The target was a YokE-like PH domain-containing protein from Alkalicoccobacillus, possibly just one domain of it. Its site consisted mainly of strands and adjoining loops, mixing hydrophobic and charged side chains.

Target sequence: MNTFKEQVAPLGKTYLLVYSKHLETLQSLLDSDENILTIGAQSIKRNRIFAITESRLIIVTFDGKGKEHQIFEQDKIQNIRVKPKMLYYDVSFNYNEEKYNYFPEEGIKLFSPITGSEVHN

The starting minibinder, 67 residues long: SFAEFFRNMPPSEARKEAFAELRRLARASGGEEDDDDEEIEINVSNREARTQLLQLIFILMFYPANQ

Here is the predicted structure of the unmutated complex.
Amino acid sequence: MNTFKEQVAPLGKTYLLVYSKHLETLQSLLDSDENILTIGAQSIKRNRIFAITESRLIIVTFDGKGKEHQIFEQDKIQNIRVKPKMLYYDVSFNYNEEKYNYFPEEGIKLFSPITGSEVHN
Amino acid sequence: SFAEFFRNMPPSEARKEAFAELRRLARASGGEEDDDDEEIEINVSNREARTQLLQLIFILMFYPANQ
């Protein structure tokens, strides 16, 4: 079993510094035997991190007003939809019959190849 | 791991492979809901498949952050 530090290392040194407060909150939300399988972070607004564990999707947001988090049990996430857009992927899902879109256009253009540069045309 | 495999791939290739895998999972789970070529809806009942789906979505959305 890997430590928390080893589990979040894929973010890289820069993001580990930028998101240090988010990561403290994430660590406090994990059960003692819960492991992070995948972690991601916004590259543009740098407000939010996402973690997938064996059982949950955890989103930690820190936007200057304070810290907030949302926790989704994976077994209750339904109707995942992915629609490719010009510069990003539009992702939504239902949870307890409510629709969530945590990957809006402004927060999702990370996977377009416009990293560090927003222009290639 | 799954994320590690995509991390060593060029970004454009990783996106194509992740999206292709999403389409495969959607078809294996009962097919696409809509005839719109631009949208894939995936419904999985298996926890492991759902975790894999979320990981693929993370690759599509956070590839630069996972380098």

All structures were computed, and every effect came from comparing predicted interfaces, with nothing measured. Each candidate added mutations, always in the binder, to the working design, the best one so far.

## Candidate 1

T51→I and M61→L both lay in helix 3. The starting design had no reliable pose, so the old residues' contacts were unknown. The candidate was a better predicted binder and became the working design. I51 rested on target L37 and E54, and L61 on target V91, Y102 and F103. Added hydrophobic packing probably helped anchor the helix, though neither mutation was tested alone.

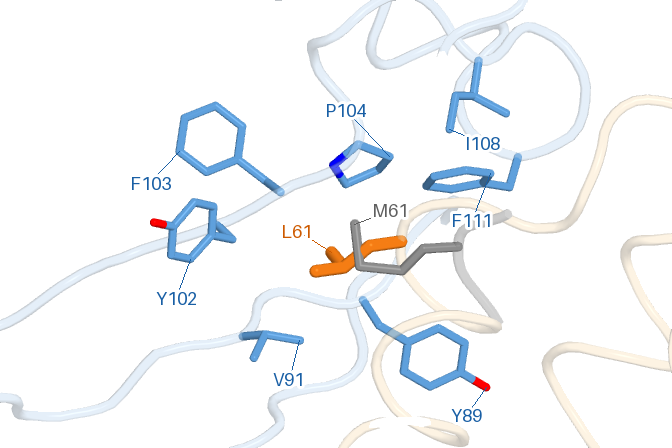
M61→L near target V91, Y102 and F103, with the old side chain gray, the new one orange and target residues blue. These views use one predicted model apiece and draw its polar contacts as dashes; only those that persist from model to model count as bonds in the text.

## Candidate 2

L60→I changed a helix 3 residue lying against target Y89, and Y63→L a loop residue grazing target L110 and F111. The modelled interaction got weaker. No dependable pose remained to show why, although isoleucine, which branches close to the backbone, suits helices less well than leucine.

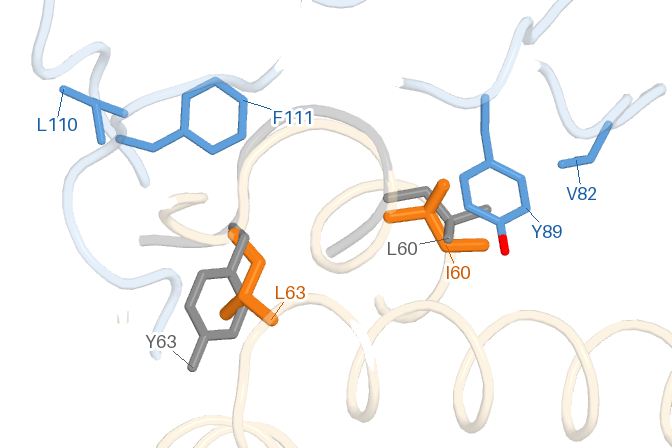
L60→I and Y63→L with target V82, Y89, L110 and F111.

## Candidate 3

Here L60→I, again at the contact with target Y89, accompanied I42→Y, in a loop whose backbone hydrogen-bonded to that of target I80. The result was a poorer predicted binder that could not be placed with confidence. The recurring isoleucine was a suspect, but so was the bulky tyrosine.

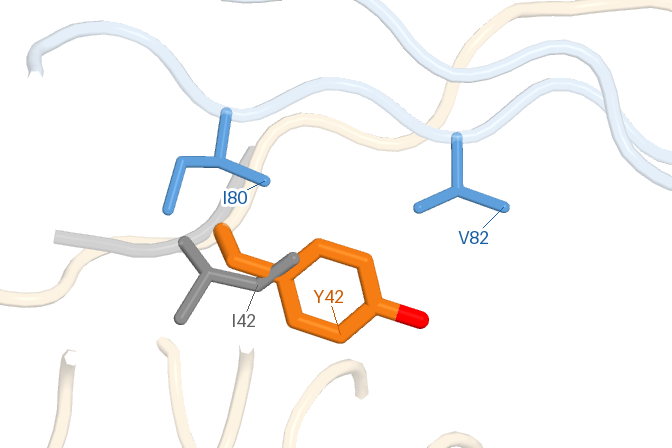
I42→Y beside target I80 and V82.

## Candidate 4

L22→P replaced a helix 2 residue that brushed target V82, while F62→L replaced a loop residue packed against target F50. The modelled interaction became far weaker, and the pose uncertain. Proline cannot donate a backbone hydrogen bond, so it may have disrupted helix 2.

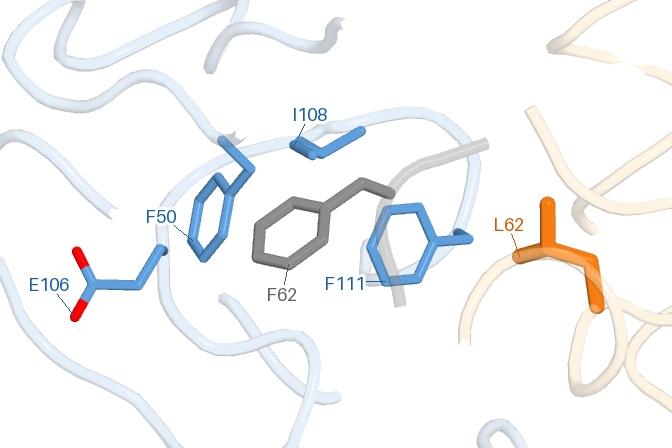
F62→L near target F50 and F111, with the variant laid onto the earlier pose.

## Candidate 5

R15→K, I51→M and L60→E came together. R15, in helix 2, and L60 had both leaned on target Y89, and I51 on target L37 and E54. This was a much poorer predicted binder, with no trustworthy pose. Putting a charge into the hydrophobic contact at position 60 was one plausible cost.

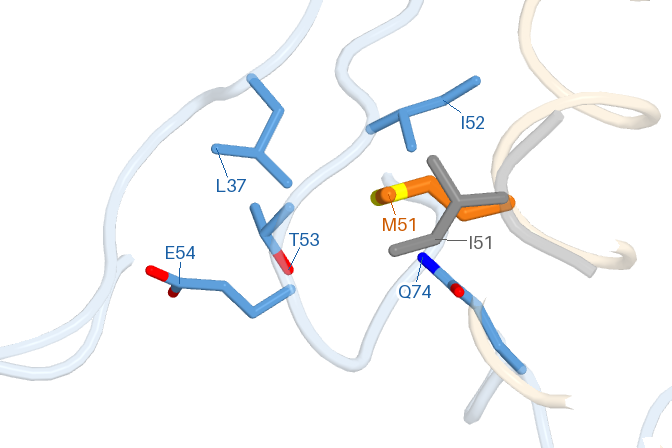
I51→M near target L37, I52 and E54.

## Candidate 6

D35→E altered a loop residue with no lasting target contact, and E38→G removed a strand 2 side chain resting on target P84. The modelled interaction got stronger, and both mutations were carried forward.

E35 still had no steady partner, and G38 only skimmed target V82 and P84. Elsewhere, binder F58 traded target G40 for target I52 and L57, while binder F62 reached target Q42. Trimming the strand may have let the binder settle differently.

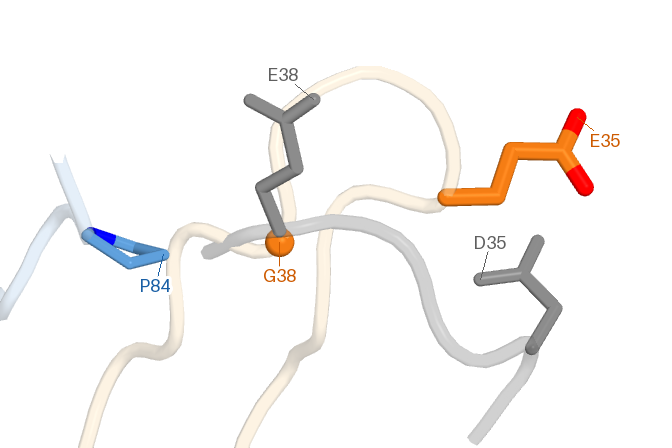
E38→G and D35→E, shown with target P84.

## Candidate 7

R7→Y changed a helix 1 residue just touching target I114, and N66→T a loop residue without a regular partner. The modelled interaction stayed about the same, so the working design was retained. In a shifted pose, Y7 grazed target T38 and I39, and T66 target P10, contacts probably too light to matter.

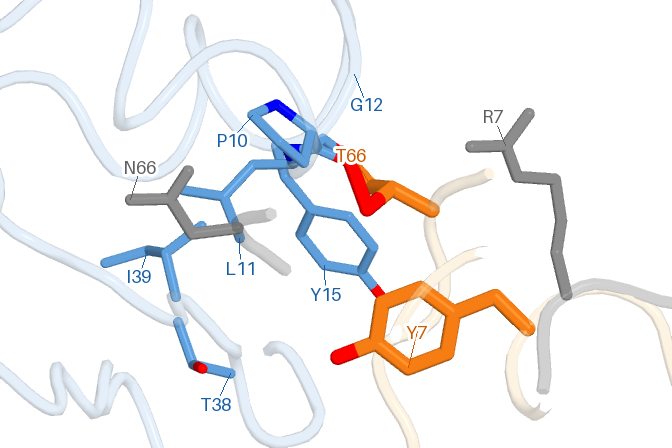
N66→T and R7→Y near target P10, T38 and I39, with the old binder laid onto the new pose.

## Candidate 8

L54→M and L61→Y exchanged two helix 3 leucines, the first packed on target I52 and Q74, the second on target V91, Y102 and F103. The modelled interaction weakened sharply.

The binder moved, leaving M54 on target I52 and L57, and Y61 on target Y102, F103 and P104. Tyrosine had lost target V91, suggesting that its larger, more polar ring could not sit where leucine had, though M54 may also have contributed.

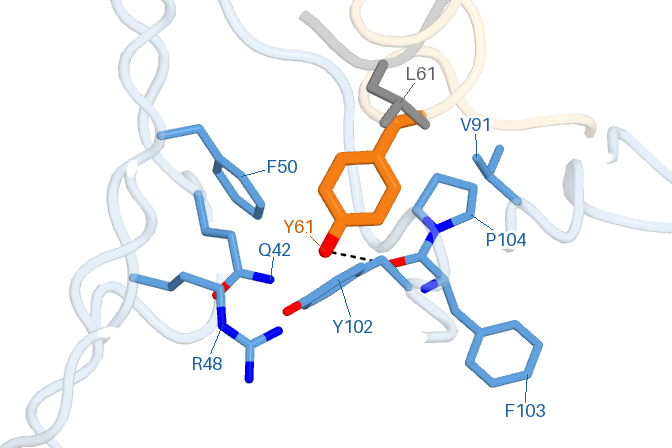
L61→Y among target V91, Y102, F103 and P104.

## Candidate 9

E39→D shortened a strand 2 residue lying along target R81 and K83, and Y63→D replaced a ring now packed on target F111. The pair made a poorer predicted binder.

With the pose altered, D39 touched target K83 and formed a salt bridge to target R81, and D63 hydrogen-bonded to target S43. Binder D37, however, lost its packing and salt bridge with target K83, which perhaps outweighed the new polar contacts.

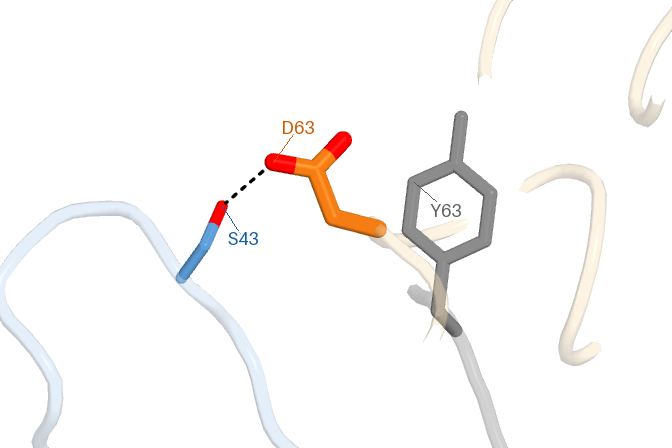
Y63→D beside target S43, with the old binder laid onto the new pose.

## Candidate 10

G38→I restored a side chain where glycine had skimmed target V82 and P84, and N43→S shortened a loop residue in faint contact with target N79. A weaker modelled interaction followed.

I38 made a backbone hydrogen bond to target V82, while S43 had no steady contact. The binder shifted and lost salt bridges from its D37 to target K83 and its E41 to target R81, possibly too high a price for the new bond.

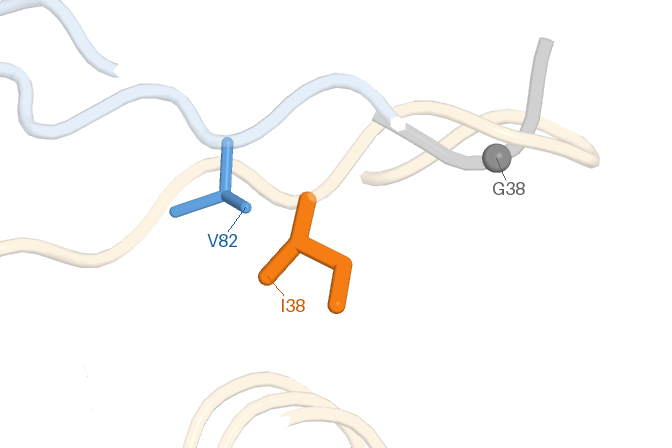
G38→I beside target V82, with the old binder laid onto the new pose.

## Candidate 11

R47→H and L60→M both fell in helix 3, where R47 hydrogen-bonded to the backbone of target E54 and L60 met target Y89. The candidate proved a far poorer predicted binder. The pose changed, yet H47 kept the hydrogen bond and M60 touched target V82 as well as Y89. These contacts did not explain the drop.

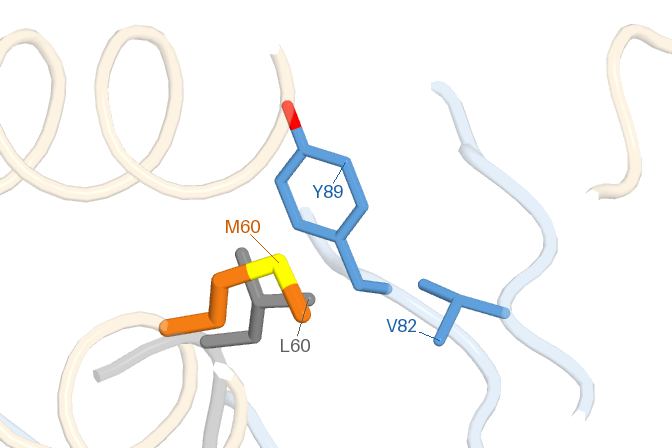
L60→M against target V82 and Y89.

## Candidate 12

I42→A trimmed the residue whose backbone paired with target I80, and L61→I reshaped the one nestled against target V91, Y102 and F103. The modelled interaction weakened.

A42 preserved the backbone bond in a shifted pose. I61 met target V91 and P104 but neither aromatic ring, and binder F62 lost target Q42. As in candidate 8, leucine's particular shape seemed to matter, although neither test isolated it.

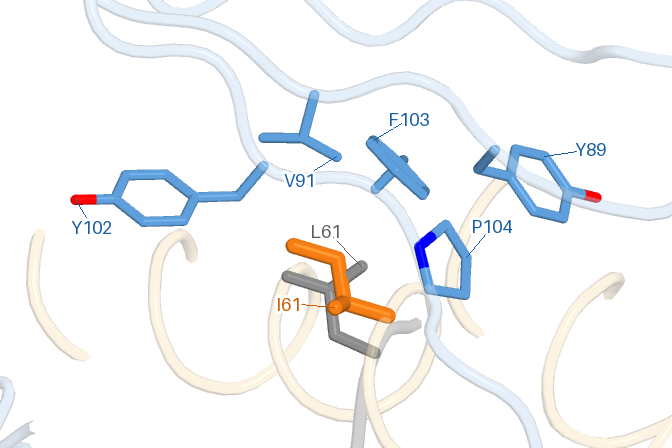
L61→I among target V91, Y102, F103 and P104.

## Candidate 13

A3→L enlarged a helix 1 residue with no consistent contact, and Y63→S removed the ring resting on target F111. This gave a better predicted binder, which became the working design.

L3 lightly touched target T38 and T115, and S63 barely reached target F111. The ring was apparently dispensable here, and leucine may have added a little packing, but such faint contacts explained little.

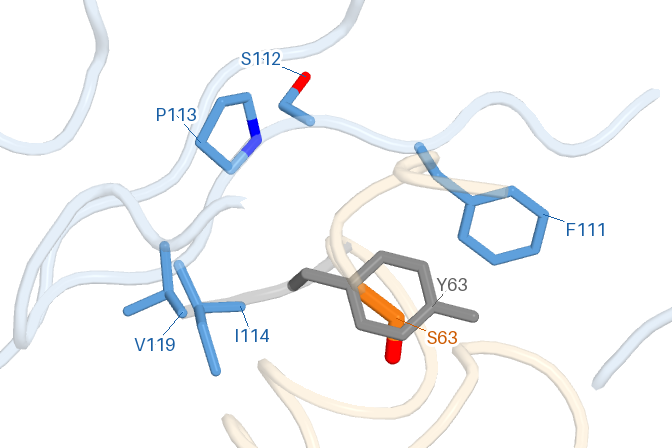
Y63→S near target F111, S112 and P113.

## Candidate 14

L3→Y and L22→F put rings where leucines had grazed the target, L3 at target T38 and T115 and L22 at target V82. The modelled interaction came out weaker.

Y3 hydrogen-bonded to target T38 and packed on it and target S112, while F22 lay against target I80 and V82. The added contact offered no explanation, a reminder that touching more surface need not improve a prediction.

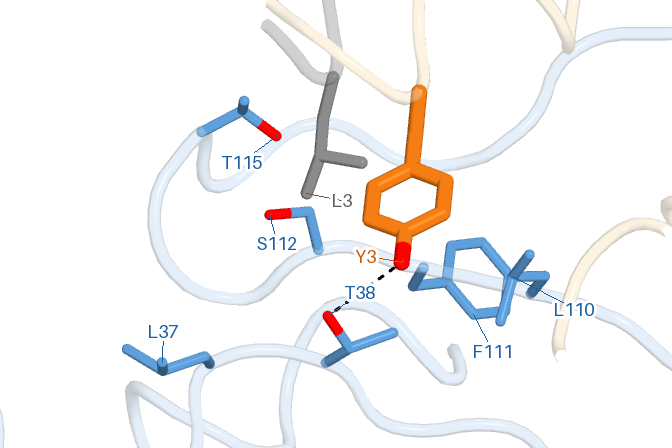
L3→Y near target T38, S112 and T115.

## Candidate 15

F19→Q replaced a helix 2 ring covering target V82, P84 and Y89, and Q55→V a helix 3 residue hydrogen-bonded to target T38. Together they made a much poorer predicted binder.

The pose moved, with Q19 hydrogen-bonding to target Y89 and V55 only brushing target T38 and I52. A polar group now faced a hydrophobic patch, and valine's side chain could not bond to threonine. Either mismatch could have hurt.

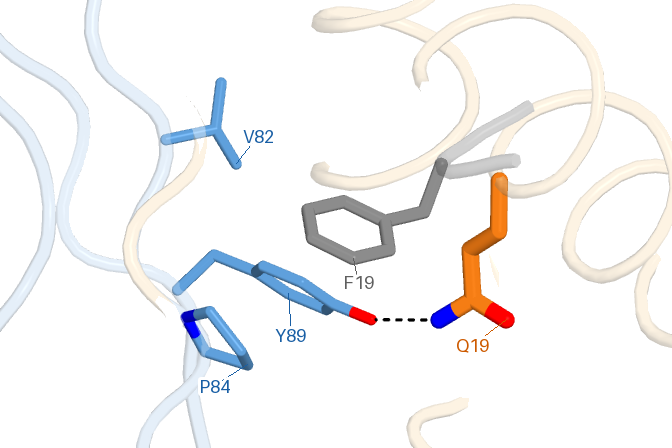
F19→Q beside target V82, P84 and Y89.

## Candidate 16

E39→P changed the strand residue lying on target R81 and K83, and N66→L a loop residue without steady contacts. The modelled interaction got weaker.

L66 found no partner, P39 kept only target K83, and binder D37 lost its packing and salt bridge with that lysine. Candidate 9 had shown the same loss, suggesting that glutamate at position 39 helped position the acidic stretch.

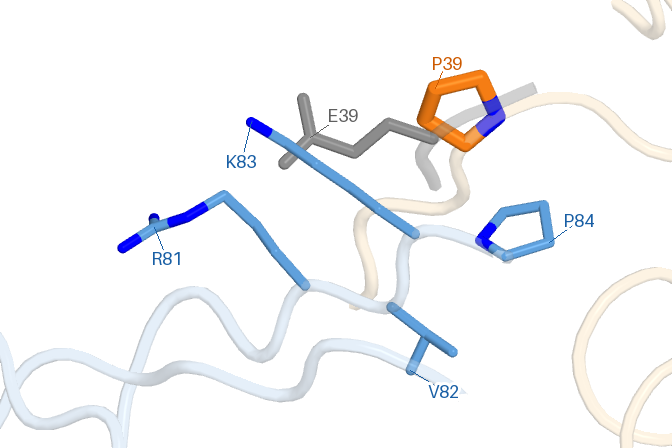
E39→P beside target R81, V82, K83 and P84.

## Candidate 17

F58→L, F62→V and A65→V were combined. F58, in helix 3, had spread over target T38, I39, F50, A51, I52 and L57, and F62 over target G40, A41, Q42 and F50. A65, in a loop, had no steady contact. The modelled interaction strengthened, and all three were kept.

L58 covered just target F50 and I52, V62 sat on target G40 and A41, and V65 stayed free. Binder I51 lost target E54, but binder Q55 packed onto target T38, and binder L61 gained target F50 and a backbone hydrogen bond to target Q42. Smaller side chains may have let helix 3 seat more closely.

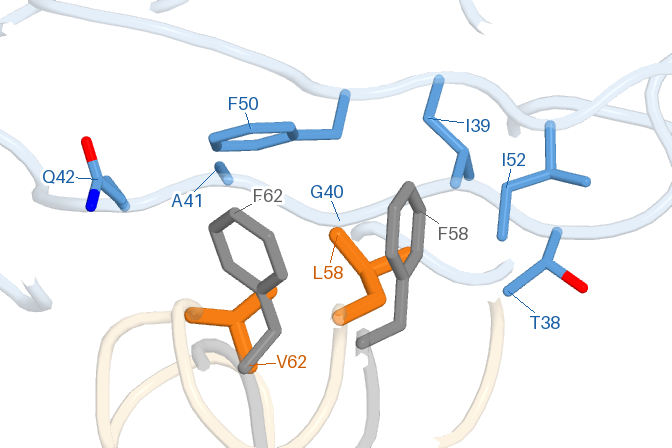
F58→L and F62→V near target G40, A41, F50 and I52.

## Candidate 18

F19→M, R50→Y and L60→I were tried together. F19 had covered target V82, P84 and Y89, R50 in helix 3 had lain on target Q74 and D75, and L60 on target V82 and Y89. The candidate was a poorer predicted binder.

In a displaced pose, M19 lost target P84 and I60 lost target V82. Y50 packed on target Q74 and I80 and hydrogen-bonded to the former's backbone, while binder R47 lost its bond to target E54. Thinner cover of the hydrophobic patch was a possible cause.

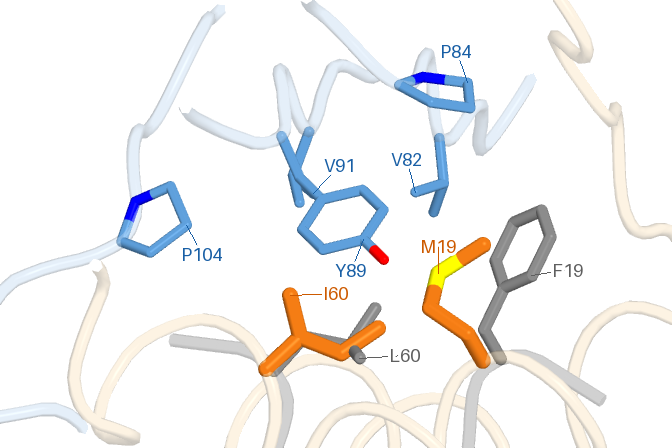
F19→M and L60→I around target V82, P84 and Y89.

## What the predictions favored

Candidate 17 was the best overall, a far better predicted binder than the start, with a confidently modelled interface. It carried A3→L, D35→E, E38→G, T51→I, F58→L, M61→L, F62→V, Y63→S and A65→V.

Its sequence: SFLEFFRNMPPSEARKEAFAELRRLARASGGEEDEDDGEIEINVSNREARIQLLQLILILLVSPVNQ

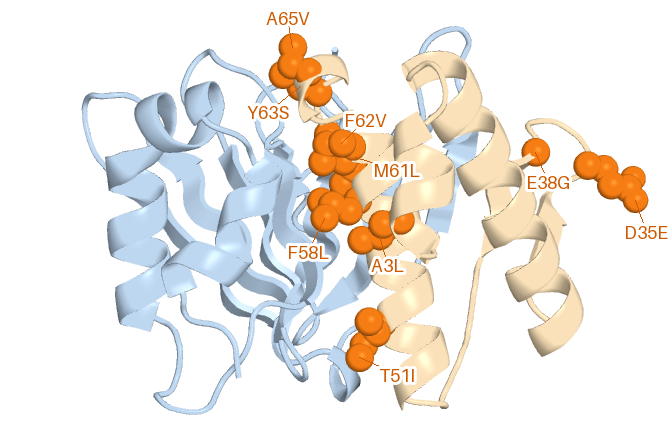
The final complex, with the target pale blue, the binder pale orange and side chains differing from the start as orange spheres.

The predictions favored aliphatic side chains along helix 3 and just beyond it: binder I51 on target L37, L54 and L58 around target I52, L61 among target F50, V91, Y102, F103 and P104, and V62 over target G40 and A41. Binder F19 and L60 covered the patch around target V82 and Y89.

Alongside, the backbones of binder I40 and I42 paired with target V82 and I80, while acidic D37, E39 and E41 faced target K83 and R81. Binder Q55 and R47 supplied hydrogen bonds to target T38 and E54.

Because mutations always came in groups, the warnings were tentative. The predictions disfavored replacing binder F19, E39, L60 or L61, putting proline in helix 2, and gaining contacts at the expense of the salt bridges. Snug aliphatic packing beside a charge-matched strand appeared to suit this target better than added bulk.